A phenylalanine on one of the target's strands offers its aromatic ring to two helices of a 66-residue minibinder. The target is an N-acetyltransferase domain-containing protein from Fusobacterium necrophorum.

Target sequence: MRELTKREIEEKEEYIKTLRGKEEYKFYFSDESLNMPVRAWMDGGYYIDLTEYAGTFFLGAIKLQEEANSFGVVALIRQLVEEYGELCLWCYKENKQSMRFHDTFERSKKWNVKRFVDKKISLIMIERWENEKLGKFKKRI

Starting binder sequence: LEEIVADLNSGKIKPEEAARRLVELTKGMSEEEVVRVFTRVRSMLPPENRFKAPLVIAFYRKYLPR

However plausible they seem, the structures and binding effects described here are computed, not measured. Each variant is made from and compared with the baseline, the best design up to that point.

## Variant 1: L55D

Binder L55, on helix 4, rests against that phenylalanine, target F116, and its neighbor L123. What does aspartate do in its place?

Prediction: The variant is predicted to bind worse, and L55 stays. It has no reliable modelled placement, plausibly because a charged group is costly to bury against nonpolar side chains.

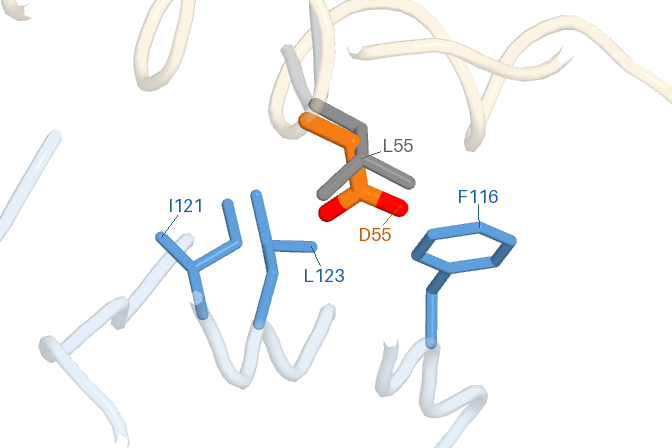
L55D, overlaid on the baseline's pose, with the old side chain in gray, the new one in orange and target F116, I121 and L123 in blue. Only one of the repeated predictions is pictured each time, with dashes for its possible hydrogen bonds; a bond that most other predictions lack is treated as absent in the text.

## Variant 2: P54Q

Binder P54, also on helix 4, touches target F58 and M125. How does glutamine compare?

Prediction: The calculation disfavors the edit, so proline remains. The bound arrangement is uncertain, but a flexible polar chain probably suits this greasy patch less than a compact ring does.

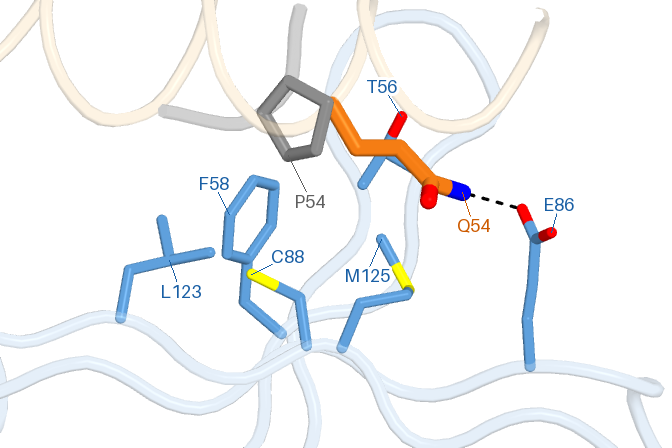
P54Q among target T56, F58, C88, L123 and M125.

## Variant 3: F38I

On helix 3, binder F38 leans on target Y53. What follows from trading its ring for isoleucine?

Prediction: The edit is predicted to be roughly harmless, and is not adopted. No dependable complex emerges, so contacts cannot explain the tolerance.

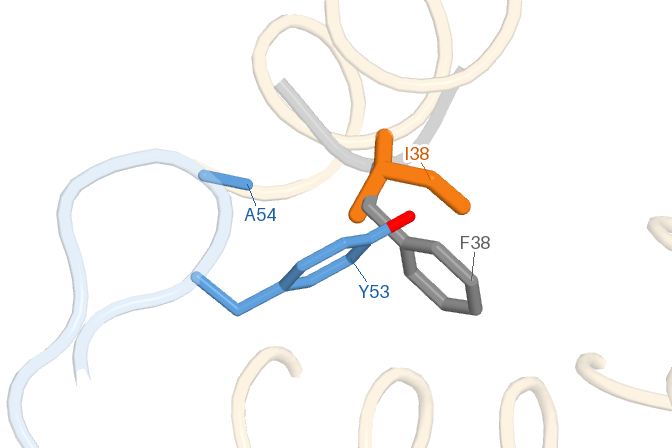
F38I beside target Y53 and A54.

## Variant 4: E16W + F38T

Binder E16, on helix 2, only grazes target K120, while binder F38 meets target Y53. How do tryptophan at 16 and threonine at 38 fare together?

Prediction: This variant is less likely to bind, by the model, and both edits are dropped. Its placement is unresolved. Threonine may give up useful nonpolar surface, or tryptophan may crowd its surroundings, but neither edit is tested alone.

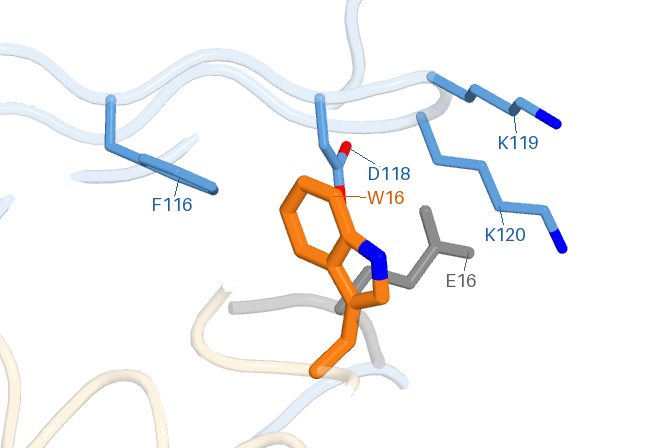
E16W near target F116, D118, K119 and K120.

## Variant 5: E16D

Aspartate keeps the charge of binder E16 on a shorter chain. Does that matter, given the glancing contact with target K120?

Prediction: Computed binding is about unchanged, and E16 is retained. The model gives no trustworthy geometry, though a marginal contact may simply leave little to lose.

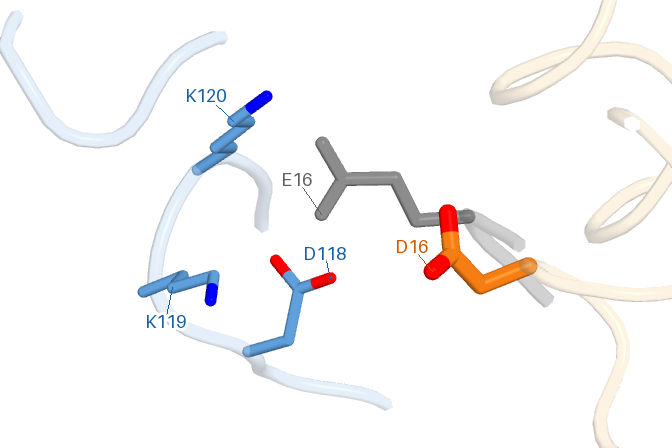
E16D near target D118, K119 and K120.

## Variant 6: L55R

What if binder L55, lying against target F116 and L123, becomes a long, positively charged arginine?

Prediction: The edit is computed to be unfavorable and is set aside. No convincing placement results. Since aspartate also does poorly, the likely trouble is charge of either sign on a hydrophobic surface.

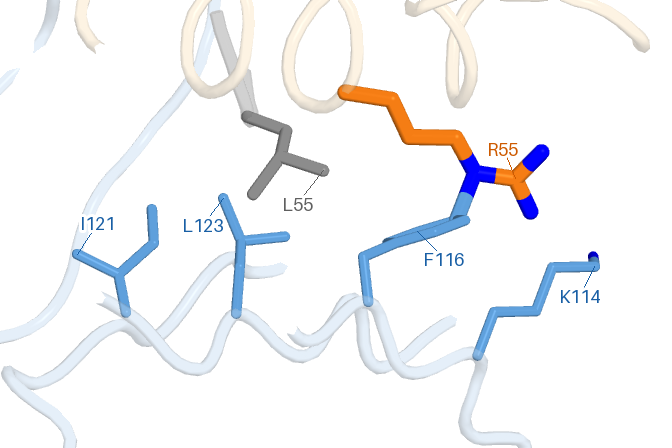
L55R with target K114, F116, I121 and L123.

## Variant 7: L55W

Tryptophan is uncharged and much bulkier than leucine. How does it serve in place of binder L55, against target F116 and L123?

Prediction: The variant is predicted to bind about as well as the baseline, which stands. Binder W55 keeps the old partners and also reaches target R115. A large hydrophobic group apparently fits, without clear benefit from the added contact.

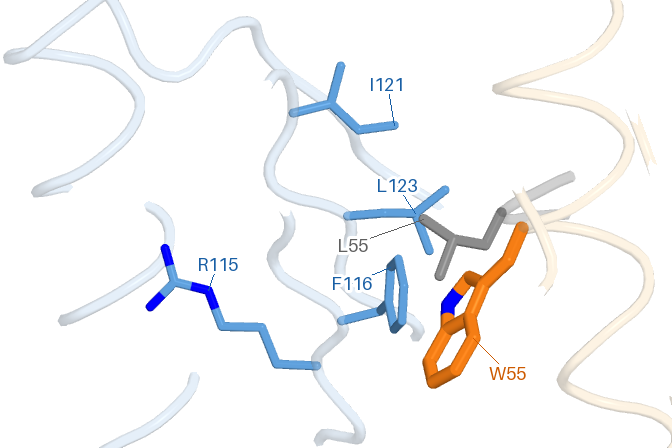
L55W with target R115, F116, I121 and L123.

## Variant 8: R42P

Binder R42, on helix 3, forms a salt bridge with target E86. What is the effect of proline here?

Prediction: Proline is predicted to be harmful, so arginine stays. The model cannot settle on a complex. Proline removes the positive charge and tends to disrupt helices, and either could contribute.

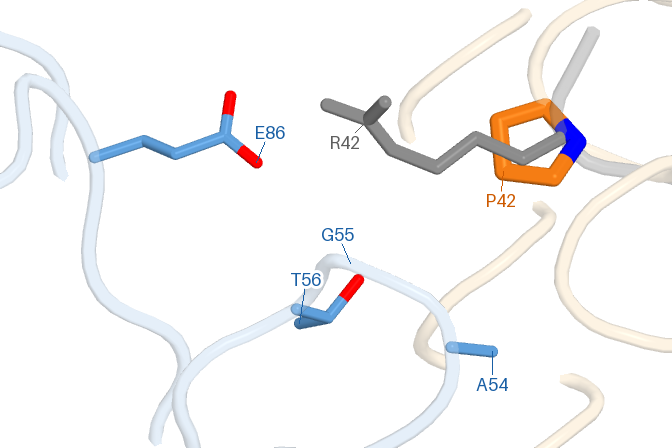
R42P, overlaid on the baseline's pose, with target A54, G55, T56 and E86.

## Variant 9: L55V

Valine is a carbon smaller than leucine and branches closer to the backbone. What happens when it takes over binder L55's place against target F116 and L123?

Prediction: The variant is predicted to bind far better and becomes the baseline. V55 touches the same partners, and the gains appear elsewhere: binder R42 hydrogen-bonds to target T56, binder F51 reaches target M125, and binder F59 meets target F116. A compact nonpolar group may let the surrounding interface seat more closely. Since tryptophan is tolerated, simple crowding is unlikely to be the whole explanation.

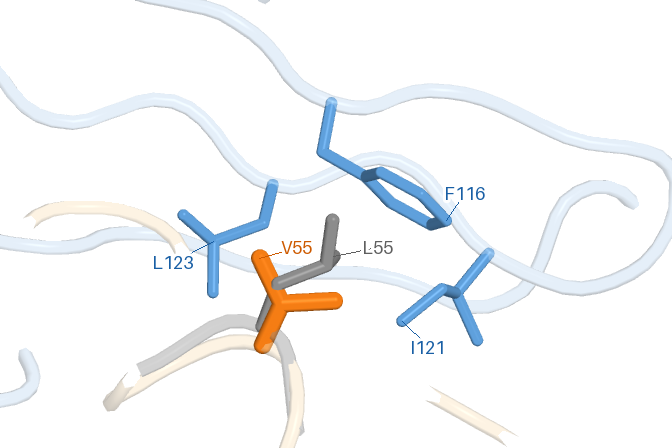
L55V with target F116, I121 and L123.

## Variant 10: F51V + A58T

On helix 4, binder F51 contacts target K114, F116 and M125, and binder A58 touches target W90. What comes of shrinking the first to valine and enlarging the second to threonine?

Prediction: The pair is computed to be about neutral and is not carried forward. Both new residues keep the old partners. Binder V35 loses target Y53, and binder R42 and P54 both lose target T56. These losses may be minor, or the edits may offset each other.

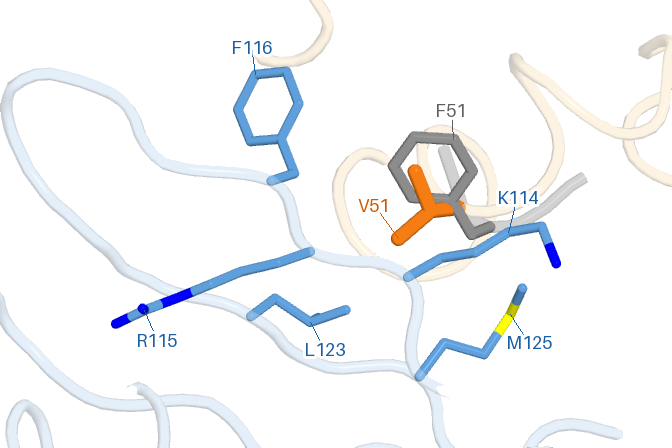
F51V with target K114, R115, F116, L123 and M125.

## Variant 11: V55E

Binder V55 sits against target F116 and L123. How does glutamate do there?

Prediction: The edit is strongly disfavored by the calculation, and valine stays. No credible bound structure is found. As with aspartate and arginine, the likely cost is stripping water from a charge beside nonpolar residues.

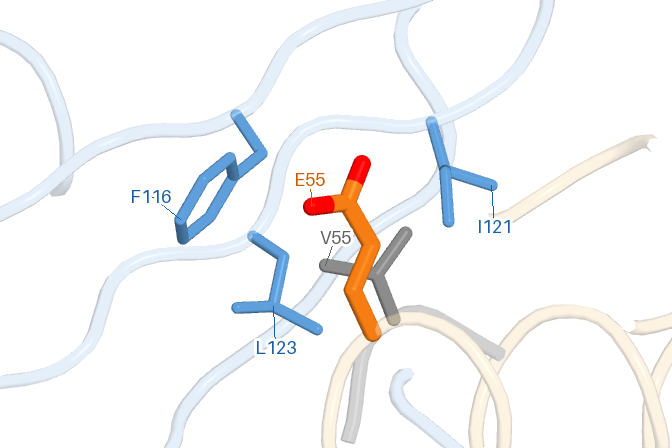
V55E with target F116, I121 and L123.

## Variant 12: R42Q

In the baseline, binder R42 pairs with target E86 and hydrogen-bonds to target T56. What happens with glutamine, which is polar but neutral?

Prediction: By the model, this variant is far less likely to bind, so it is discarded. Its position on the target is uncertain. Hydrogen-bonding ability alone seems a poor substitute for arginine's charge and reach.

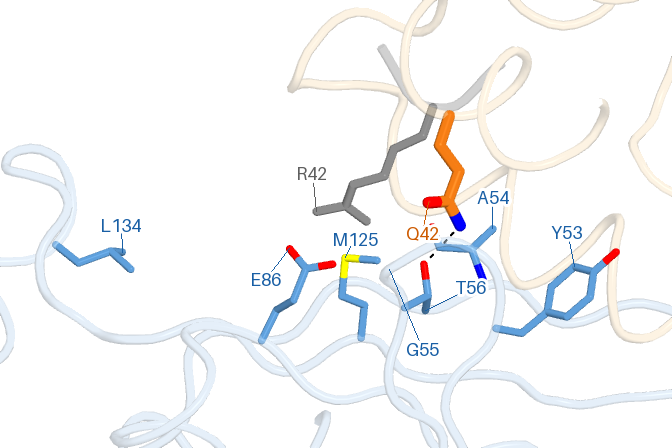
R42Q with target Y53, A54, G55, T56 and E86.

## Variant 13: R42L

Leucine is nonpolar and sits comfortably in helices. How does it fare in place of binder R42, the partner of target E86 and T56?

Prediction: The edit is computed to be highly unfavorable, and R42 is kept. The complex is poorly defined. Because helix-friendly leucine and glutamine suffer as well as proline, loss of the salt bridge is the likeliest common cause.

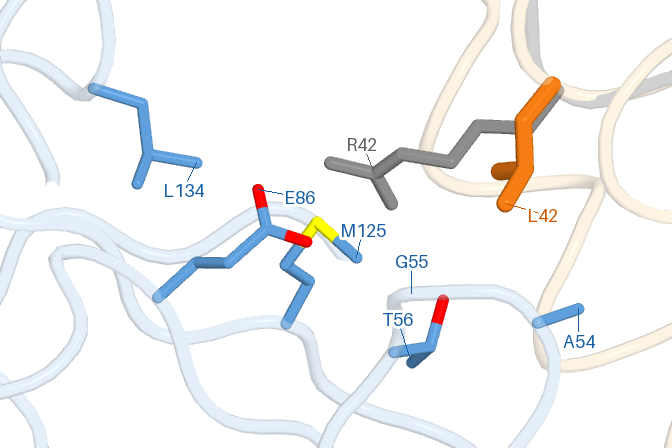
R42L, overlaid on the baseline's pose, with target A54, G55, T56 and E86.

## Variant 14: A58I

Binder A58 offers just a methyl group to target W90. What does the larger isoleucine do?

Prediction: The edit is predicted to be helpful and joins L55V in the baseline. Binder I58 keeps target W90 and adds F27, F58 and I121, suggesting that it fills a hydrophobic hollow. Binder R61 loses touch with target S33, and binder R42 gives up its hydrogen bond to target T56, so neither contact appears essential.

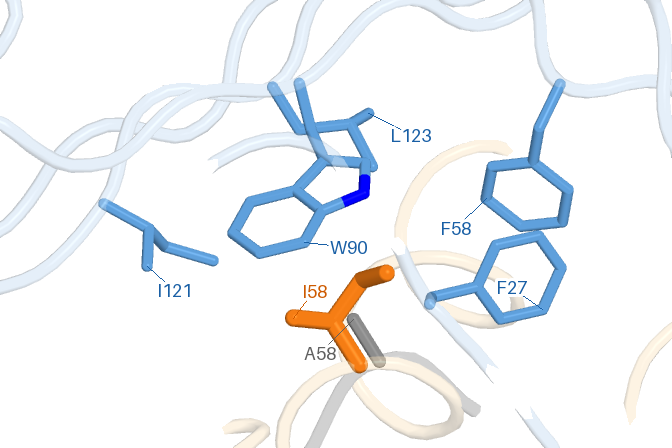
A58I among target F27, F58, W90, I121 and L123.

## Variant 15: I58T

Binder I58 nestles among target F27, F58, W90 and I121. How does threonine, similarly branched but smaller and bearing a hydroxyl, compare?

Prediction: Threonine is disfavored by the calculation, so isoleucine remains. Binder T58 holds target W90 and I121 but loses F27 and F58. Nonpolar bulk probably matters more than branching, which fits the lack of gain from F51V + A58T.

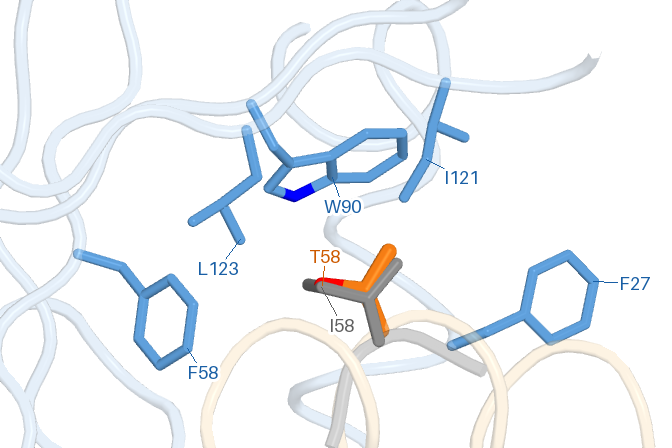
I58T among target F27, F58, W90, I121 and L123.

## Variant 16: I57M + R61H

On helix 4, binder I57 touches target Y53, and binder R61 hydrogen-bonds to the backbone of target Y28. What results from methionine at 57 with histidine at 61?

Prediction: The variant is predicted to bind better, and both edits enter the baseline. Binder M57 spans target F27, Y53 and F58. Binder H61 lacks the backbone bond but lies against target F27 and Y53, hydrogen-bonding to the latter. Elsewhere, binder R42 gains target G55, binder K62 meets target W90 and hydrogen-bonds to the backbone of target K26, and binder I58 loses target F58. Fuller coverage of the aromatic cluster may explain the gain, though neither edit can be credited separately.

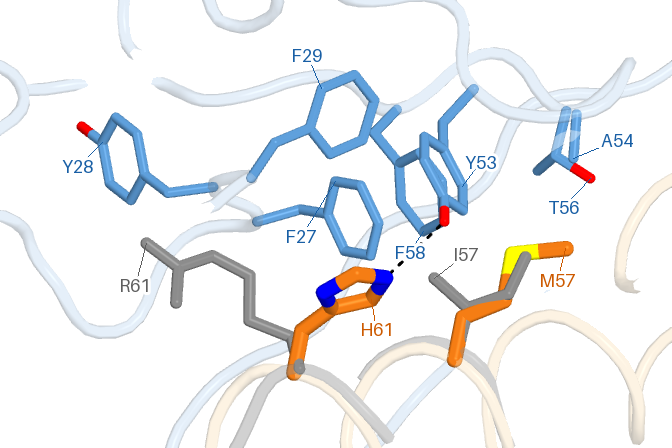
I57M + R61H with target F27, Y28, F29, Y53 and F58.

## The resulting design

The best design overall carries L55V + I57M + A58I + R61H. It is predicted to bind far better than the starting design, and its interface is modelled with confidence.

Final binder sequence: LEEIVADLNSGKIKPEEAARRLVELTKGMSEEEVVRVFTRVRSMLPPENRFKAPVVMIFYHKYLPR

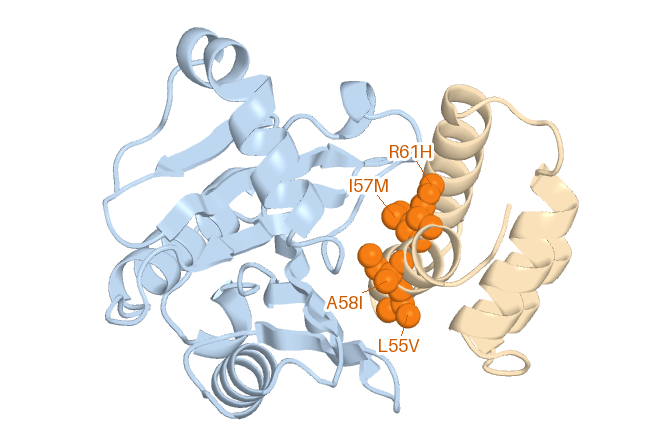
The whole final complex, with the target in pale blue, the binder in pale orange and side chains that differ from the start as orange spheres.

## What this target wants

The predictions favor a largely nonpolar face on binder helix 4. Position 55 does best with compact valine against target F116 and L123, while position 58 benefits from isoleucine's bulk against target F27, W90 and I121. Proline is preferred to glutamine at 54, and binder M57 and H61 are favored as a pair over target F27 and Y53. On helix 3, the calculations favor arginine at 42, opposite target E86.

They argue against charge of either sign at binder position 55, small or polar side chains at 58, and uncharged replacements at 42.